Reading a minibinder interface on a Bacillaceae DUF2533 family protein

The surface that this binder covered on its target, a DUF2533 family protein from Bacillaceae, was mostly helical. It ran from near the amino terminus along a mixture of polar and hydrophobic side chains, took in a neighbouring loop, and reached a patch where acidic residues lay beside nonpolar ones. All structures and binding outcomes described here came from prediction, and none was measured.

The target sequence was: MSVHLAISKQVQNHINGQGEYKRLEILREASIDRALADLNKGKDFSISEINSITNEMNGLAKKFGFPTRKTVTKEMVAEYAERALKNND

The 92-residue starting minibinder was: SKKEIKEIKKFILGLLKITEGMLKEAKAIGDKESKKFVKKAKKQVKEYRKIVNSKGISEQALEILYLLVIKLTHIVFNFLMRKLRRLNPDNQ

Predicted complex (target, then binder):
């Protein structure tokens, strides 16, 4: 079995993993935006979508050596929103 | 073999193209750290493009280069992903 054939399969799997990780990052950013929008309207907001995506990203991170993401709490989201308002002032 | 050399070169050039795309995204971030990283990484990409296109390059040298280009691609991807995150306290 040639070495370059084995390397090509490994690289292709890694590039596919990068693509999926980046797609999930975009979805995670969108879920954060939705949670912040709900918070800013005084509505109950959810972290479950954010954390579901985070867990998928961490699975890819374990497999391919990508950066891990911490799951979030409602306190973290609220603290982030509070800091964003102060910076706008 | 000549066929194997062409195949390895094709994969190396493909990875370099992917890496250049990610560097374009990283440059668009616009901060000092990202600009410095992109400048350094682009120089490395240019050097690897020169090596892959060198006349008479051996299959063994191409295999080594392929591993180096894979590493560069991972480094650039991980840099970009660290910059494009929110709500990660260990971002610091």
């Amino acid at each position: 079995m040639s070495v370059h054939l084995a390397i090509s399969k490994q690289v292709q799997n890694h590039i596919n993993g990068q693509g999926e990780y980046k797609r999930l990052e975009i979805l995670r950013e969108a879920s954060i935006d939705r949670a912040l929008a709900d918070l800013n309207k005084g509505k109950d907001f959810s972290i479950s979508e954010i954390n579901s995506i985070t867990n998928e990203m961490n699975g890819l991170a374990k497999k391919f050596g990508f950066p891990t993401r911490k799951t979030v709490t409602k306190e973290m989201v609220a603290e982030y929103a509070e800091r964003a308002l102060k910076n706008n002032d | 073999s000549k066929k194997e050399i062409k195949e390895i070169k094709k994969f190396i050039l493909g990875l370099l193209k992917i890496t250049e795309g990610m560097l374009k995204e990283a440059k668009a971030i616009g901060d000092k750290e990202s600009k410095k990283f992109v400048k350094k990484a682009k120089k490395q990409v240019k050097e690897y493009r020169k090596i892959v296109n060198s006349k008479g390059i051996s299959e063994q040298a191409l295999e080594i280069l392929y591993l180096l280009v894979i590493k560069l691609t991972h480094i650039v991807f991980n840099f970009l992903m660290r910059k494009l995150r929110r709500l990660n306290p260990d971002n610091q």

The binder's first helix lay along the target from His4 to Lys22. Its third helix met much of the same stretch, together with the target's loop around Pro67, and its terminal loop reached the target's Glu29, Ile32, Asp33 and Tyr80. Each mutant was made from, and compared with, the best design so far, called the parent.

The first mutant carried p.Arg86Tyr and was predicted to bind less readily than the parent. In the binder's terminal loop, Arg86 had formed salt bridges with the target's Glu29 and Asp33 and rested against Ile32 and Tyr80. Tyrosine offered a ring for packing but no positive charge, so losing the salt bridges was a plausible cause. The mutant could not be placed reliably on the target, which left its new contacts unknown.

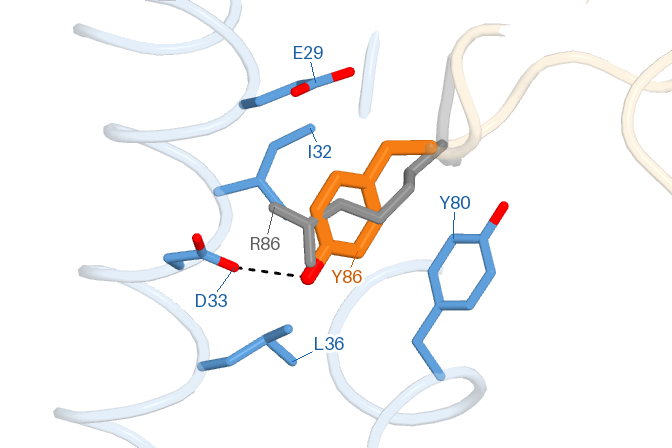
Binder p.Arg86Tyr near target Glu29, Ile32, Asp33 and Tyr80, with the old side chain in gray, the new one in orange and target residues in blue. Throughout, dashed lines are the polar contacts of just the one model drawn; the discussion ignores those that don't recur across predictions.

For p.Asn78Gln, the short version was likely worse binding. Asn78, on the binder's third helix, had hydrogen bonded to the backbone of the target's Gly65 and touched Pro67. Glutamine carries the same amide one methylene farther out, which may have fitted poorly against this loop, but there was no dependable model of the complex to confirm it.

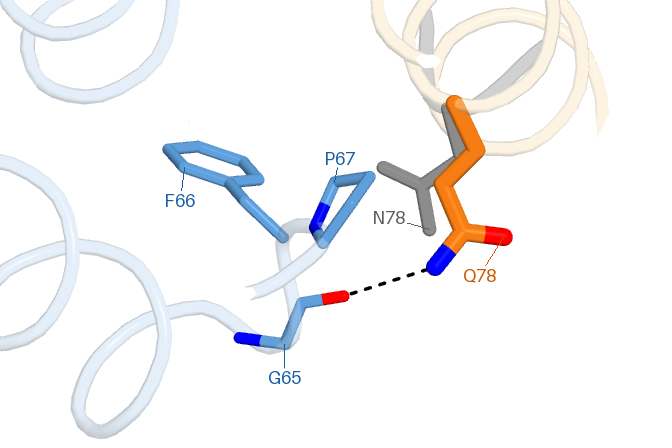
Binder p.Asn78Gln beside target Gly65, Phe66 and Pro67.

Checked computationally, p.Arg86Glu looked like a downgrade. It put a negative charge where the binder's arginine had paired with the target's acidic Glu29 and Asp33. Repulsion was the natural inference, although the prediction settled on no convincing arrangement.

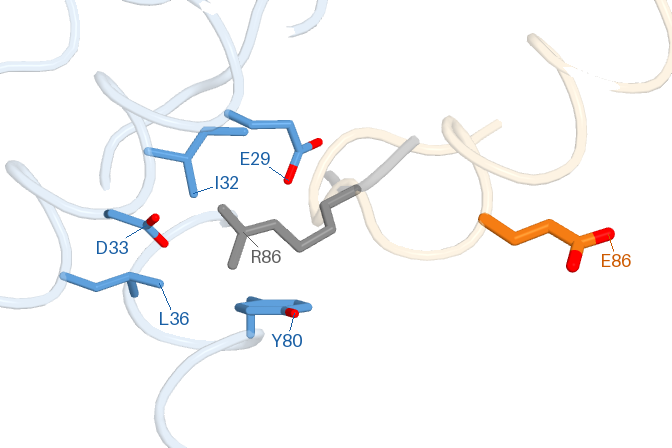
Binder p.Arg86Glu, laid onto the parent's pose, with target Glu29, Ile32, Asp33 and Tyr80.

The p.Arg86Val mutant underperformed the parent in the predictions. Short, uncharged valine could offer neither the salt bridges to the target's Glu29 and Asp33 nor arginine's long reach toward Ile32 and Tyr80. Its placement was uncertain, but a small hydrophobic group appeared insufficient here.

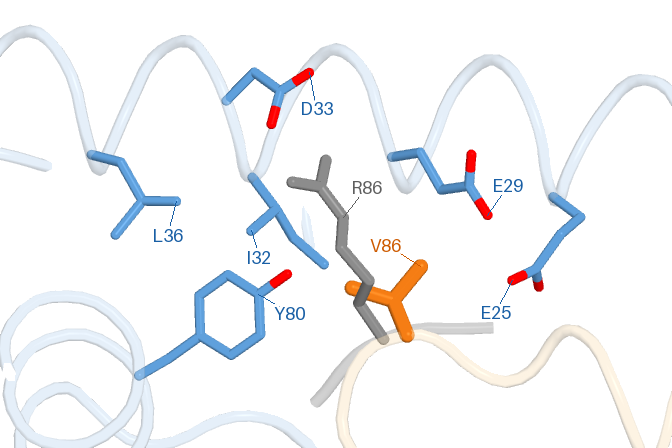
Binder p.Arg86Val with target Glu29, Ile32, Asp33 and Tyr80.

As far as predicted binding went, p.Phe77Thr with p.Asn88Tyr was detrimental. Phe77, on the binder's third helix, had nestled among the target's Gln18, Tyr21 and Phe66, whereas Asn88 in the binder's loop had only grazed the target's Thr68, Arg69 and Lys70. Removing a well-packed aromatic ring was a reasonable suspect. With no trustworthy structure and both changes made together, however, neither could be assigned the blame.

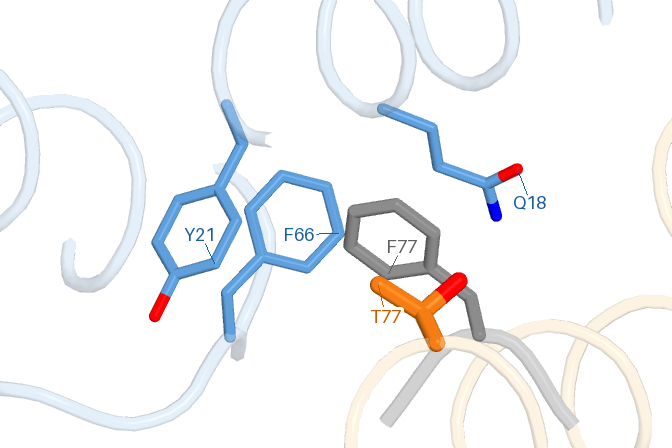
Binder p.Phe77Thr with target Gln18, Tyr21 and Phe66.

With p.Met81Asp, the binder was expected to engage the target less readily. Met81, on the third helix, had lain against the target's Tyr21, Lys22 and Pro67, while its backbone hydrogen bonded to Arg69. No clear binding mode emerged for the mutant. Aspartate is short and costly to strip of water, so it probably made a poor replacement for that nonpolar packing.

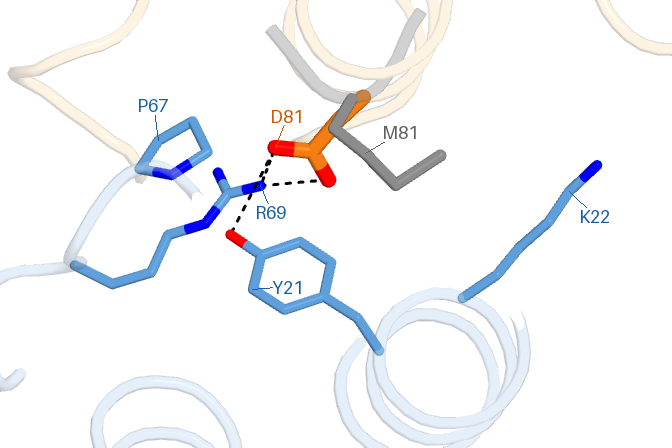
Binder p.Met81Asp with target Tyr21, Lys22, Pro67 and Arg69.

In short, p.Met81Ile meant likely worse binding. Isoleucine kept the hydrophobic character but branches next to the backbone, whereas methionine is slender and flexible. This suggested that shape also mattered between the target's Tyr21, Lys22 and Pro67, though the model was too uncertain to show how isoleucine sat.

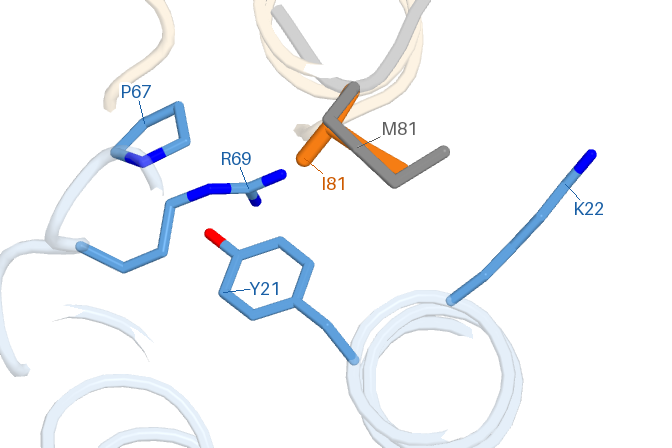
Binder p.Met81Ile with target Tyr21, Lys22, Pro67 and Arg69.

When modelled, p.Glu25Tyr looked like a step down. The binder's Glu25, on the first helix, had formed a salt bridge with the target's Lys22. Neutral tyrosine could not preserve that pairing, which may explain the result, but the mutant's own contacts could not be established.

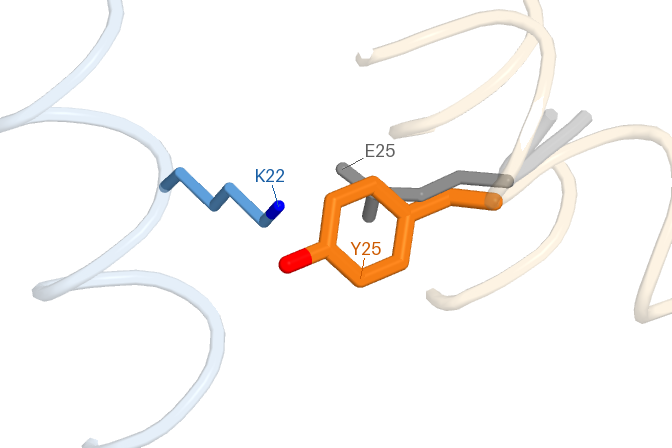
Binder p.Glu25Tyr beside target Lys22.

Set against the parent, p.Arg86Trp fell short in predicted binding and gave no reliable complex. Even a large aromatic surface apparently could not replace arginine beside the target's Glu29 and Asp33. Every replacement tried at this position had removed the positive charge, making that the simplest shared explanation. The starting design was still the parent.

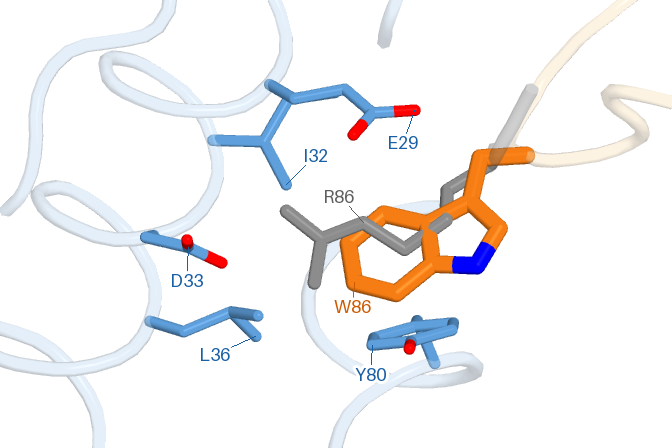
Binder p.Arg86Trp with target Glu29, Ile32, Asp33 and Tyr80.

For computed binding, p.Ile18Tyr was strongly beneficial. Ile18, on the binder's first helix, had touched only the target's Ile15. Tyrosine kept that contact and also reached the target's Gln18, both packing against it and forming a hydrogen bond. A ring tipped with a hydroxyl seemed well suited to a spot where hydrophobic and polar residues lay side by side. This mutant became the parent.

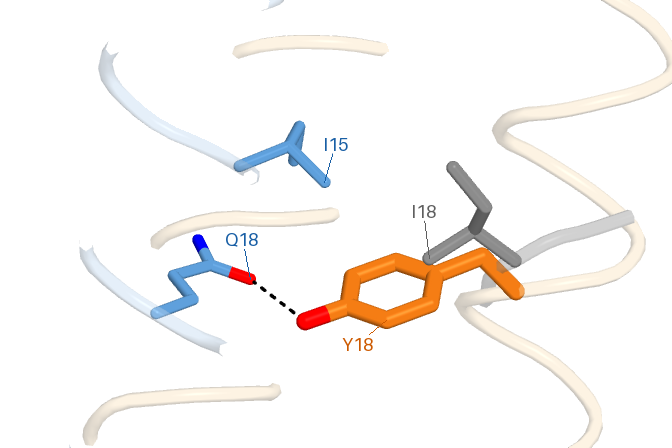
Binder p.Ile18Tyr with target Ile15 and Gln18.

Adding p.Met81Val gave a binder predicted to bind less readily than this new parent. Valine retained contact with the target's Tyr21 and Pro67, along with the backbone hydrogen bond to Arg69, but no longer reached Lys22. Nearby, the binder's Phe77 picked up contact with that lysine, while its His74 lost contact with the target's Gly65. As with isoleucine, a branched side chain seemed to fill the site less well than methionine.

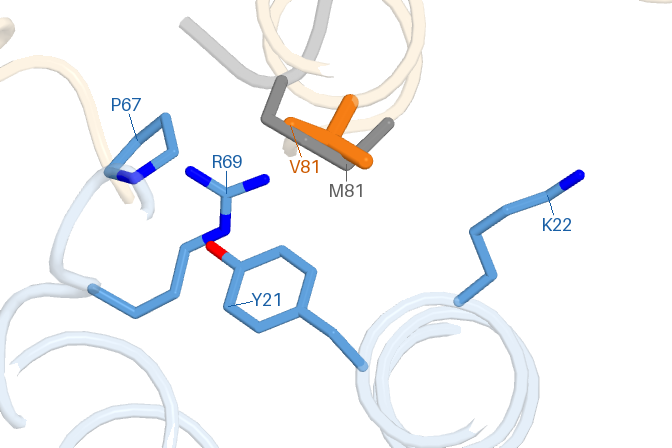
Binder p.Met81Val with target Tyr21, Lys22, Pro67 and Arg69.

The verdict on p.Leu15Lys with p.Phe77Leu was much worse predicted binding. Leu15, on the binder's first helix, had covered the target's Val11 and Ile15, and lysine brought a charge to that hydrophobic patch. Leucine at binder position 77 removed the ring that had met the target's Gln18, Tyr21 and Phe66. Either change could have hurt, and the mutant had no credible docked structure to inspect.

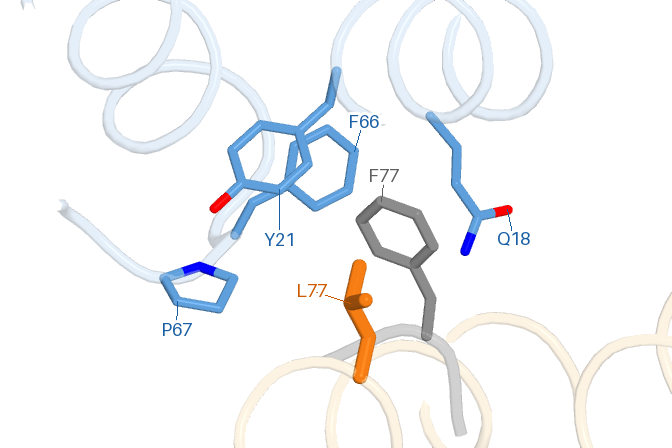
Binder p.Phe77Leu with target Gln18, Tyr21, Phe66 and Pro67.

Checked in silico, p.Asn78Tyr looked like a wash, and the parent was kept. Tyrosine gave up the hydrogen bond to the target's Gly65 backbone but lay against Phe66 as well as Pro67. The binder's His74 also lost its contact with Gly65. Added ring packing may have offset these losses, a compensation that glutamine could not have offered, although the two substitutions were tested in different parents.

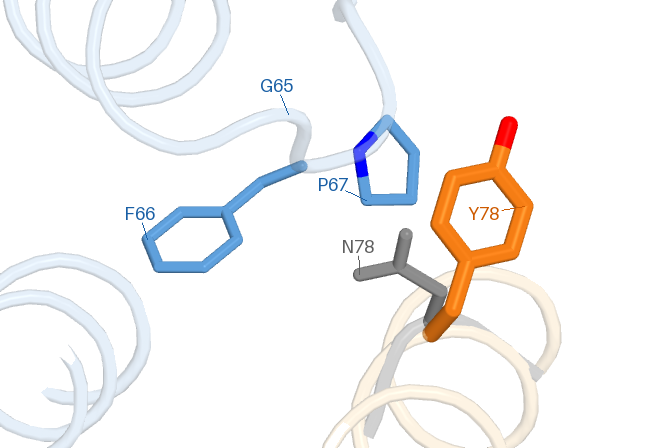
Binder p.Asn78Tyr with target Gly65, Phe66 and Pro67.

The pair p.Met81Trp and p.Leu87Asp was computed to underperform the parent. Tryptophan kept contact with the target's Tyr21 and Lys22 and the backbone bond to Arg69, but exchanged Pro67 for the target's Glu25. In the binder's loop, Leu87 had sat against the target's Ile32, Val72, Val77 and Tyr80, and aspartate abandoned these for a salt bridge with Arg28. Elsewhere, the binder's Tyr66 traded a hydrogen bond to target Ser8 for packing against Val11, and its Arg86 lost a backbone hydrogen bond to target Arg28. Lost hydrophobic packing may have outweighed the new salt bridge, but the two substitutions were not separated.

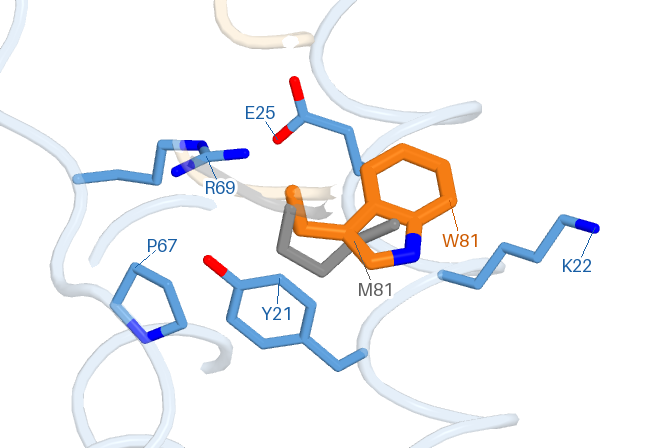
Binder p.Met81Trp with target Tyr21, Lys22, Glu25, Pro67 and Arg69.

In terms of modelled binding, p.Phe11Asp was beneficial. Phe11, on the binder's first helix, had leaned on the target's Ser8. Aspartate instead touched the target's His4 and hydrogen bonded to it, while the binder's Glu4 lost contact with that histidine. This end of the site was polar, so a small hydrogen bond acceptor plausibly suited it better than a bulky nonpolar ring. The substitution was carried forward alongside p.Ile18Tyr.

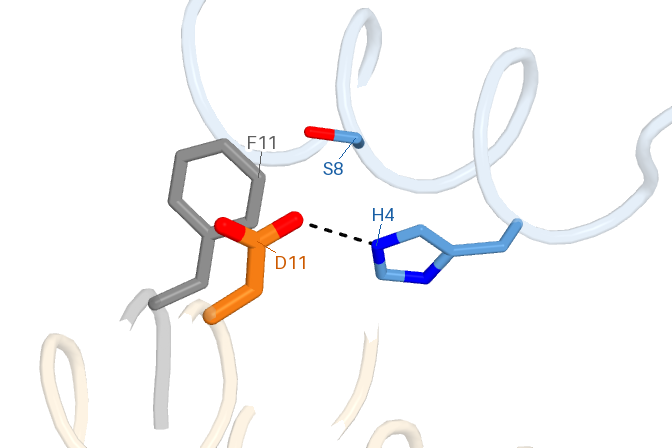
Binder p.Phe11Asp with target His4 and Ser8.

With p.Arg85Asp and p.Leu87Phe, the binder was predicted to bind far more readily, and both were kept. In the terminal loop, Arg85 had held a positive charge close to the target's Arg69, and aspartate turned that encounter into a salt bridge. The binder's Phe87 maintained leucine's contacts with the target's Ile32, Val72 and Tyr80, and met Met76 in place of Val77. Between them, the binder's Arg86 lost backbone hydrogen bonds to target Arg28 and Glu29 and its packing against Glu29, but retained its salt bridges. Better charge pairing and a larger hydrophobic group could each have helped, though neither was tested alone.

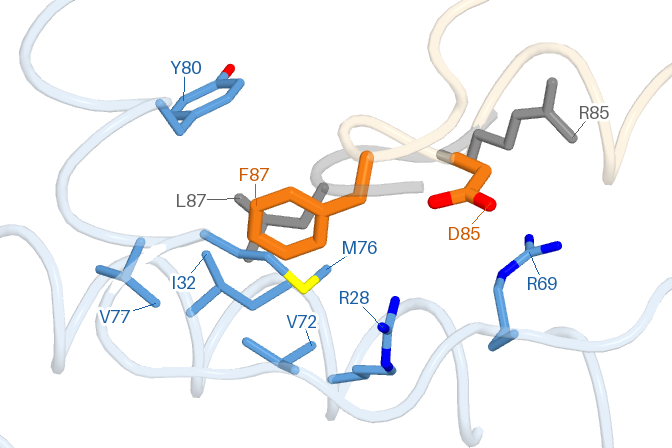
Binder p.Arg85Asp and p.Leu87Phe with target Ile32, Arg69, Val72, Met76, Val77 and Tyr80.

That mutant was the best design overall, combining p.Phe11Asp, p.Ile18Tyr, p.Arg85Asp and p.Leu87Phe. It was predicted to bind far better than the starting design, and its interface was modelled with confidence.

Its sequence was: SKKEIKEIKKDILGLLKYTEGMLKEAKAIGDKESKKFVKKAKKQVKEYRKIVNSKGISEQALEILYLLVIKLTHIVFNFLMRKLDRFNPDNQ

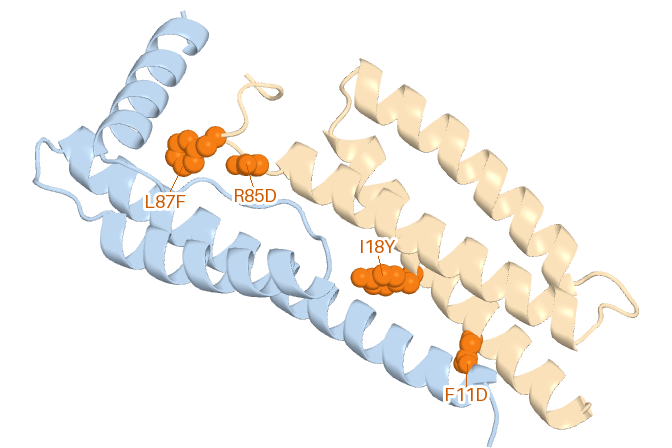
The whole final complex, with the target in pale blue, the binder in pale orange and the side chains that differ from the start as orange spheres.

On the binder's first helix, the predictions favored side chains that followed the target's changing polarity. Asp11 hydrogen bonded to the target's His4 and Ser8 in the final model, Leu15 covered its Val11 and Ile15, Tyr18 spanned its Ile15 and Gln18, and Glu25 paired with its Lys22. On the third helix, they favored keeping aromatic Phe77 and flexible Met81 around the target's Tyr21, while position 78 accepted either asparagine or tyrosine. In the terminal loop, the preferred combination was an acid at 85 facing target Arg69, arginine at 86 facing target Glu29 and Asp33, and a large hydrophobic residue at 87 against target Ile32, Val72 and Tyr80.

The binder changes to avoid, by the same predictions, were removing the charge at 25 or 86, placing glutamine at 78, and putting an acidic or beta-branched residue at 81. Shrinking Phe77 and introducing charge at 15 or 87 also looked unfavorable, although that evidence came only from paired substitutions.